# Mutations in a minibinder against human interleukin-23 subunit alpha

Target, human interleukin-23 subunit alpha: RAVPGGSSPAWTQCQQLSQKLCTLAWSAHPLVGHMDLREEGDEETTNDVPHIQCGDGCDPQGLRDNSQFCLQRIHQGLIFYEKLLGSDIFTGEPSLLPDSPVGQLHASLLGLSQLLQPEGHHWETQQIPSLSPSQPWQRLLLRFKILRSLQAFVAVAARVFAHGAATLSP

Starting minibinder: SNKELRRLFLRHVAKEAAKEGVEEALRILEEAREFLKEDFPEMYNDPEFNRRFDELVEAVRAQ

Predicted structure:
């Protein structure tokens, strides 16, 4: 084993947690979950949040050649989304529904990031813009954008970990 | 689709505007509309959104 969170992550644990993240992200819609996000394309991808792209080495070939590049991109994204879910965008008004899984989603993002890099990581390499929405309706719109992007992000991560668990696990 | 987001956005903007007198309510409405311009251009330019938004503005002016 080289470095903690290095070339051989706990692929099966990461697969299980990323699958849980997918379920939580789909159920965590901030507004009541009435929007059919499964049928819409990813038109809501924005430049403000991380997403995994073709050049990030997360395809099967890239993972076989050097999984660390893809895993680093996933880790950076997990940290960024964890910080967003803990920010006033999600803790301020309007209040989330009492049974919202956003808290579980937040905790699971942290759990997965710790599996990839056990030493706690301050996400200094990817700064959250100064997002200080002052109005409840601004937070409402930002939650929608962030959760839709997070849904797409964790779907890719889950595919990466499923591939790793099936083909790269010792 | 964006129908539900449009509905919820208009509902919450109207709630915030209703806490104020007419002049401040109109300012809040315009501020909220301008907020959409950069990040939600499809809603900003949507004829149904604009029809409903204009109805809300007129309801505030009629107070």
């Amino acid at each position: 084993r080289a470095v903690p969170g290095g070339s051989s992550p706990a692929w099966t644990q990461c697969q299980q947690l990323s699958q849980k993240l997918c379920t939580l992200a789909w159920s965590a819609h901030p507004l009541v979950g009435h929007m059919d996000l499964r049928e819409e394309g990813d038109e809501e991808t924005t430049n403000d949040v991380p997403h995994i792209q073709c050049g990030d080495g997360c395809d099967p070939q890239g993972l076989r050649d050097n999984s660390q590049f893809c895993l680093q991109r996933i880790h950076q994204g997990l940290i960024f989304y964890e910080k967003l879910l803990g920010s006033d965008i999600f803790t301020g008004e309007p209040s989330l529904l009492p049974d919202s899984p956003v808290g579980q989603l937040h905790a699971s993002l942290l759990g997965l990031s710790q599996l990839l890099q056990p030493e706690g990581h301050h996400w200094e390499t990817q700064q959250i813009p100064s997002l200080s929405p002052s109005q409840p309706w601004q937070r409402l719109l930002l939650r929608f954008k962030i959760l839709r992007s997070l849904q797409a992000f964790v779907a890719v991560a889950a595919r990466v970990f499923a591939h790793g668990a099936a083909t790269l696990s010792p | 689709s964006n129908k539900e987001l449009r509905r919820l956005f208009l509902r919450h903007v109207a709630k915030e505007a209703a806490k104020e007198g007419v002049e401040e309510a109109l300012r809040i409405l315009e501020e909220a509309r301008e907020f959409l311009k950069e990040d939600f251009p499809e809603m900003y330019n949507d004829p149904e959104f604009n029809r409903r938004f204009d109805e809300l503005v007129e309801a505030v002016r009629a107070q």

All structures and binding effects were computed rather than measured, and may be mistaken.

## H12S and E38K

The mutant combining H12S and E38K ranked better than the starting design and became the parent sequence. The starting binder could not be placed reliably on the target. In the mutant, S12 in helix 1 lay against target W137 and hydrogen-bonded to its backbone, while K38 in helix 2 made no consistent contact. This suggested a role for position 12, although neither mutation was tested alone.

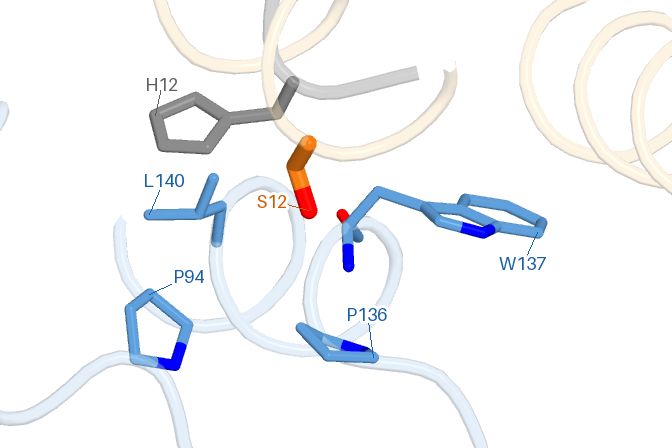
H12S, with the old side chain in gray, the new one in orange and target P94, P136, W137 and L140 in blue. Throughout, dashed lines are the polar contacts of just the one model drawn; only those that persist from model to model count as bonds in the text.

## S12E

S12E raised predicted affinity and was kept. The glutamate gave up serine's hydrogen bond but stayed against target W137 and also reached target P94, while binder E16 gained contact with W137. The longer side chain probably covered this nonpolar patch better.

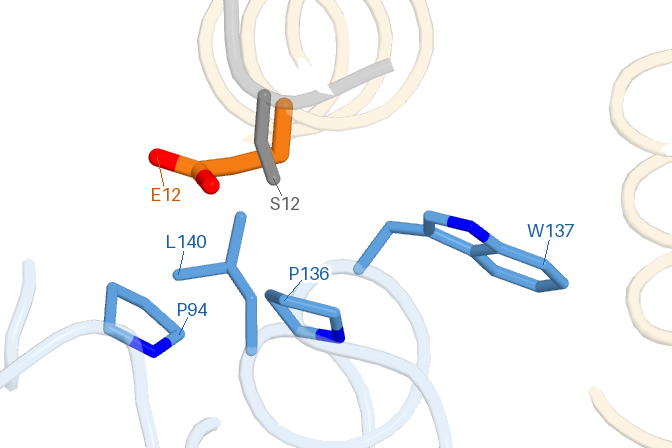
S12E beside target P94, P136, W137 and L140.

## F40D

Predicted binding was far weaker with F40D, which was discarded. Binder F40, in a loop, had rested on target L141 and K145, whereas the mutant had no dependable binding mode. A short, charged side chain probably could not replace that hydrophobic packing, even near a lysine.

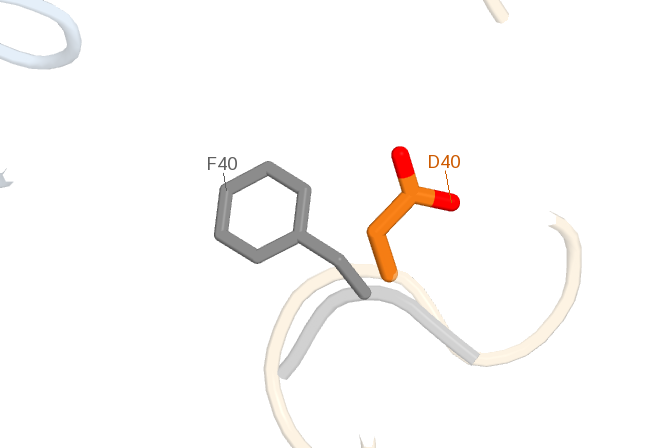
Close-up of F40D in the binder.

## E4L

The E4L mutant ranked about level with the parent sequence and was not retained. In helix 1, leucine preserved glutamate's contact with target L31 and added target D36 and L37. Contacts also appeared elsewhere, although binder D39 approached the similarly charged target D48. The wider footprint brought no predicted benefit.

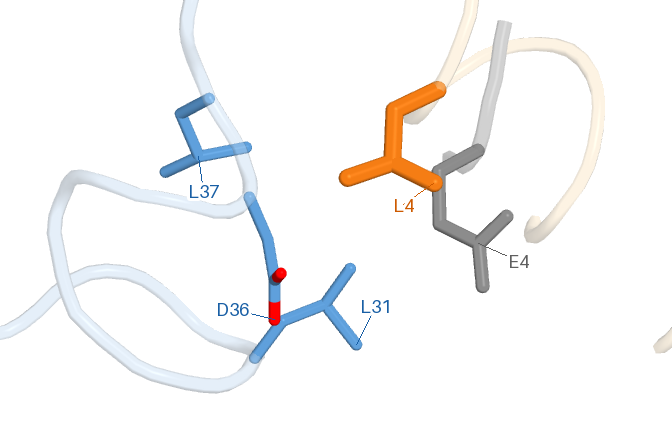
E4L with target L31, D36 and L37.

## E16S

E16S left predicted affinity essentially unchanged, so E16 stayed. This helix 1 glutamate had lain against target P136 and W137, whereas serine only grazed them and Q135. New contacts from binder N2 to target E39 and from binder L5 to target L140 may have compensated.

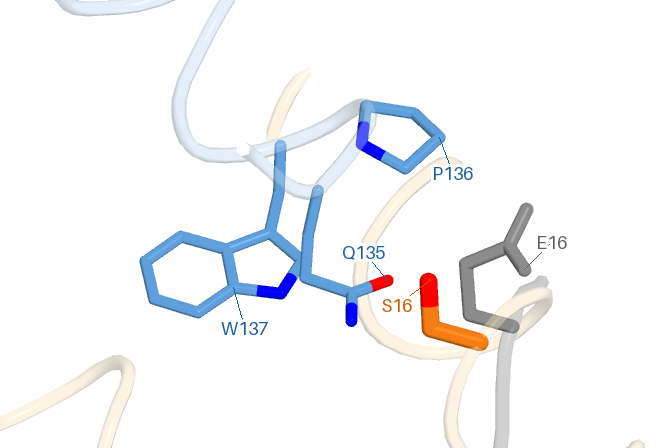
E16S near target Q135, P136 and W137.

## D39E

The D39E mutant was predicted to bind better and became the parent sequence. Aspartate in helix 2 had scarcely reached target K145, but glutamate formed a salt bridge and a backbone hydrogen bond with it. The extra methylene plausibly brought the charges within pairing distance. Binder L5 also gained packing against target L140, and binder F40 against target F144.

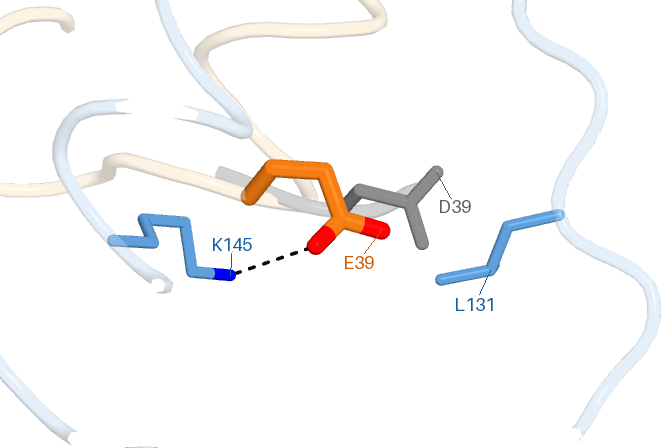
D39E with target L131 and K145.

## E31K

E31K made little difference to predicted binding and was set aside. Both glutamate and lysine at this helix 2 position leaned on target W137, suggesting that their aliphatic stems mattered more than their charge. The binder's first residues gained contacts with target L31, H34 and M35, while binder L5 lost target L140.

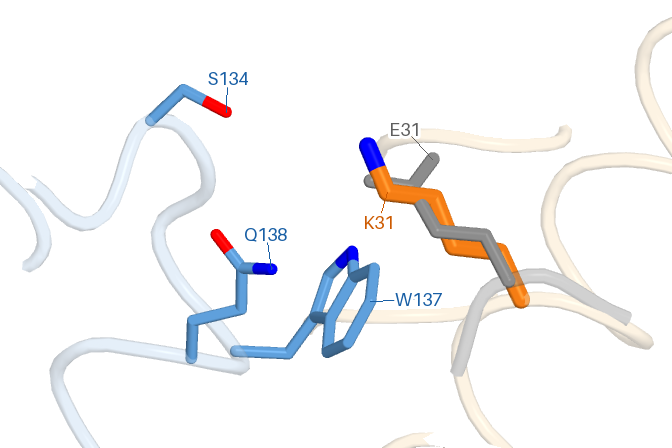
E31K beside target S134, W137 and Q138.

## E4L and E12D

Together, E4L and E12D ranked far worse, and neither was kept. Binder E4 had contacted target L31, and binder E12 target P94 and W137, but the mutant could not be positioned with confidence. Because E4L had been neutral in an earlier parent sequence, E12D was the likelier cause. Aspartate may have held its charge too close to the nonpolar patch, a problem that uncharged serine and longer glutamate would avoid.

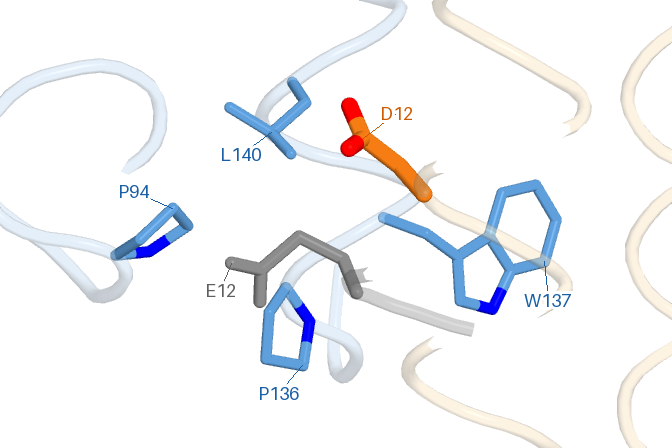
E12D with target P94, P136, W137 and L140.

## G21P

With G21P, predicted affinity stayed about the same, and glycine was retained. Neither residue in this binder loop made lasting contact with the target. Elsewhere, binder N2 gained hydrogen bonds to the backbone of target L31 and G33, while binder E16 lost its packing on target W137.

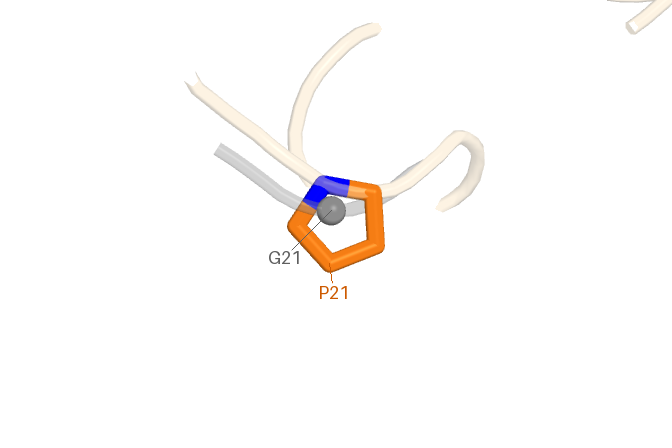
Close-up of G21P in the binder.

## F40M

The F40M mutant was expected to be a stronger binder and was carried forward. In the parent sequence, F40 now rested only on target F144, whereas methionine touched target L141, F144 and K145. A flexible hydrophobic chain probably fitted this surface better than a rigid ring, while supplying the nonpolar packing that aspartate could not.

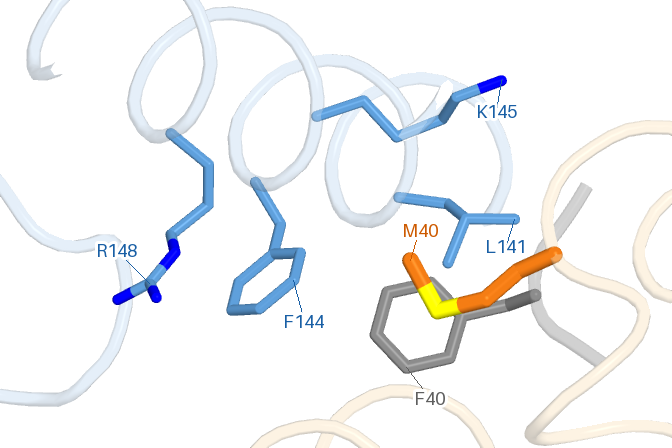
F40M among target L141, F144, K145 and R148.

## E12F

E12F sharply lowered predicted affinity and was rejected. Glutamate's contacts with target P94 and W137 gave way to an uncertain placement of the whole binder. Although the patch was nonpolar, a phenyl ring may have been too bulky for the space beside it.

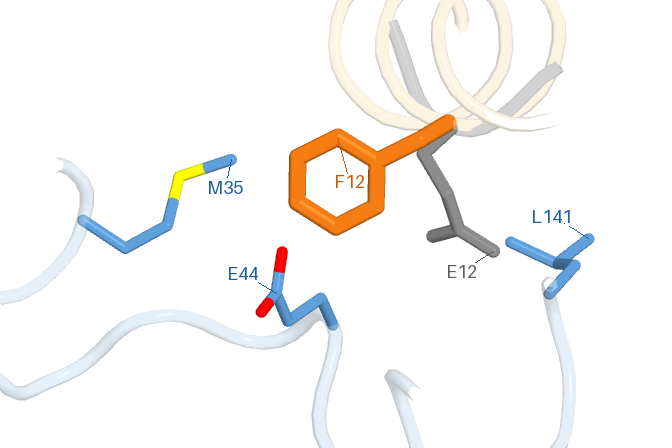
E12F with target M35, E44 and L141.

## L36V

The L36V mutant was predicted to bind about as well as the parent sequence, which was kept. Leucine in helix 2 had sat against target L141, and the shorter valine only brushed it, so close packing here appeared dispensable. Binder L5 lost target L140, while binder E39 moved away from the like charge of target D48.

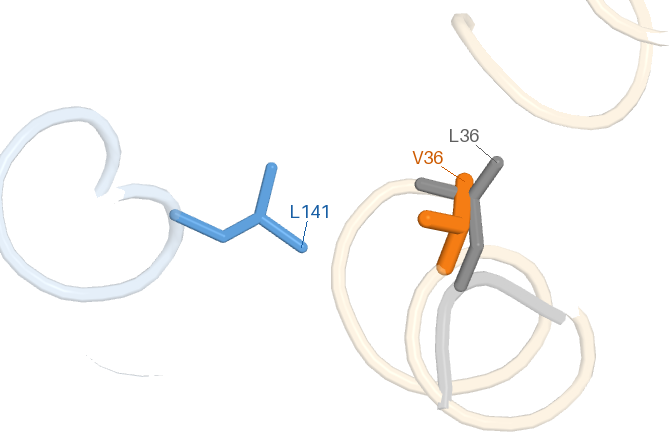
L36V next to target L141.

## F9W

F9W ranked far worse and was dropped. Binder F9 in helix 1 had spanned target W137 and L141, and no reliable complex emerged with tryptophan. The larger indole probably did not fit where the phenyl ring had.

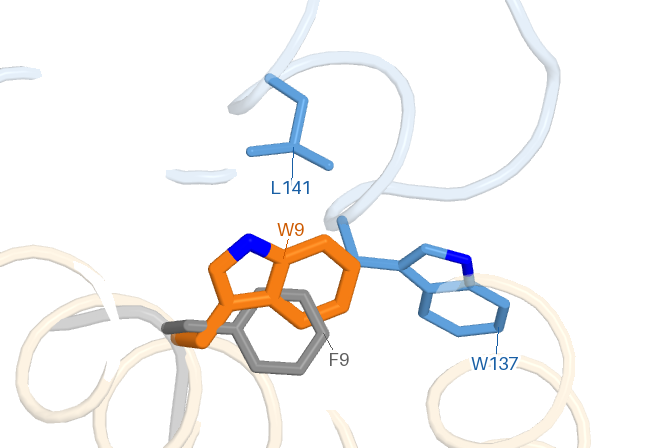
F9W with target W137 and L141.

## L5V and F35M

Combining L5V with F35M made predicted binding much weaker, and both were discarded. Binder L5 in helix 1 had contacted target L31, L140 and F144, while binder F35 in helix 2 had covered target W137, Q138, L141 and L142. The mutant lacked a well-defined position on the target. Loss of hydrophobic fit was a plausible cause, but it could not be assigned to either mutation.

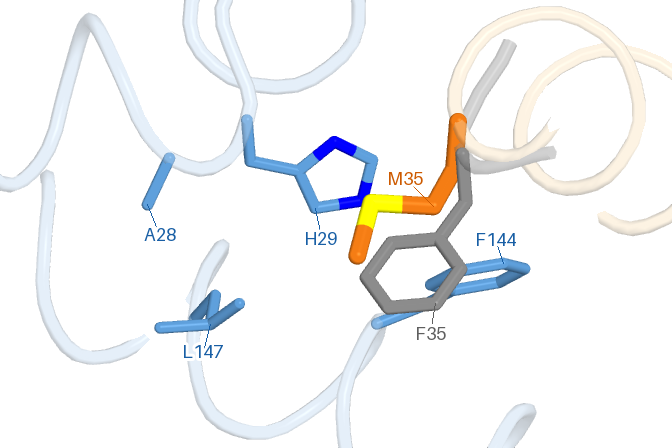
F35M with target A28, H29, F144 and L147.

## L36F

Predicted affinity was slightly lower with L36F, so leucine remained. Phenylalanine kept the contact with target L141, but other contacts shifted: binder L5 moved from target L140 to L141, and binder F35 reached target L131. The ring may have crowded its neighbors, though the contacts did not clearly explain the small loss.

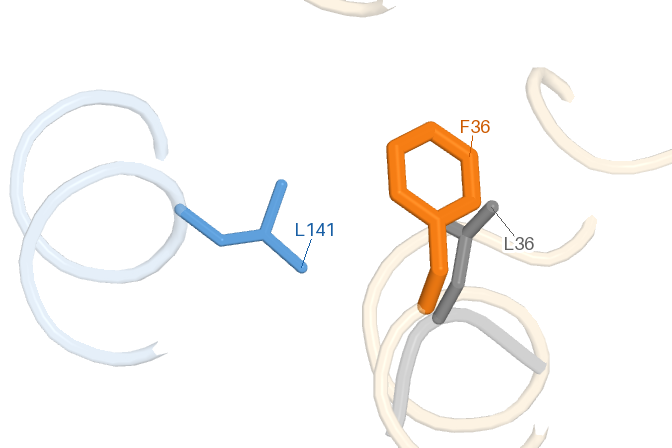
L36F beside target L141.

## E12P

The E12P mutant was predicted to bind far worse and was not adopted. Where glutamate had lain against target P94 and W137, proline left no trustworthy model of the interface. Lacking a backbone amide hydrogen, it probably disturbed helix 1.

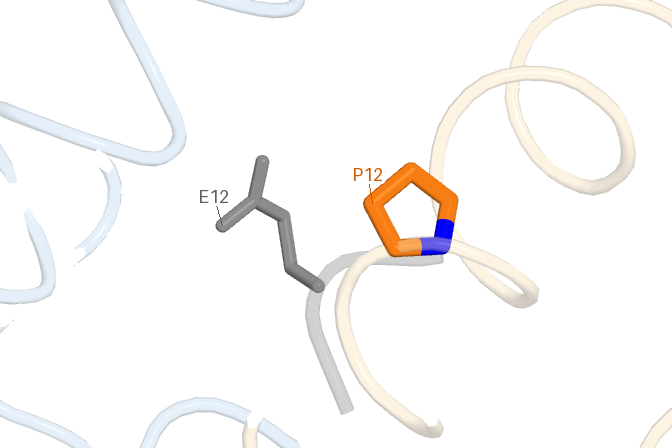
Close-up of E12P in the binder.

## H12E, E38K, D39E and F40M combined

The best design overall was the F40M mutant, which also carried H12E (by way of serine), E38K and D39E. It ranked far better than the starting design, and its interface was predicted with moderate confidence.

Final sequence: SNKELRRLFLREVAKEAAKEGVEEALRILEEAREFLKKEMPEMYNDPEFNRRFDELVEAVRAQ

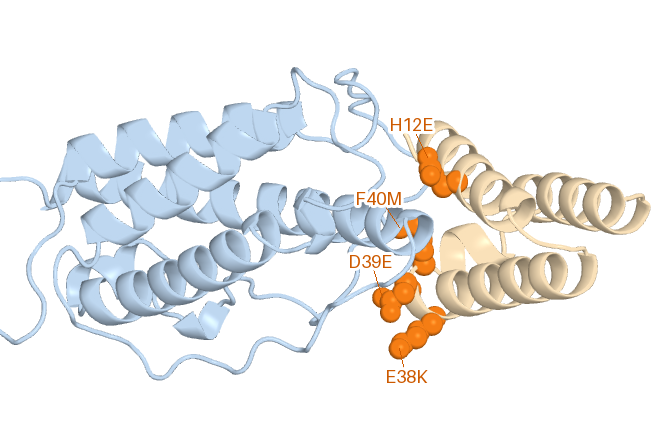
The whole final complex, with the target in pale blue, the binder in pale orange and side chains that differ from the start as orange spheres.

The predictions favored a binder that covered the target helix from P136 to K145 with closely fitted, largely hydrophobic side chains. Binder F9 and F35 each bridged target W137 and L141, and binder L5 lay against target L31, L140 and F144. Binder V13, E16, E31 and A32 further surrounded target W137. Among the residues tried, the preferred ones were glutamate at binder position 12 to reach target P94 and W137, glutamate at 39 to pair with target K145, and methionine at 40 to fit against target L141, F144 and K145. Either leucine or valine suited binder position 36.

The predictions disfavored phenylalanine, proline and probably aspartate at binder position 12, aspartate at 40, tryptophan at 9, the L5V and F35M pair and, mildly, phenylalanine at 36. The single mutations at binder positions 4, 16, 21 and 31 were tolerated without benefit, so added contacts at the edge of the interface were not enough to strengthen predicted binding.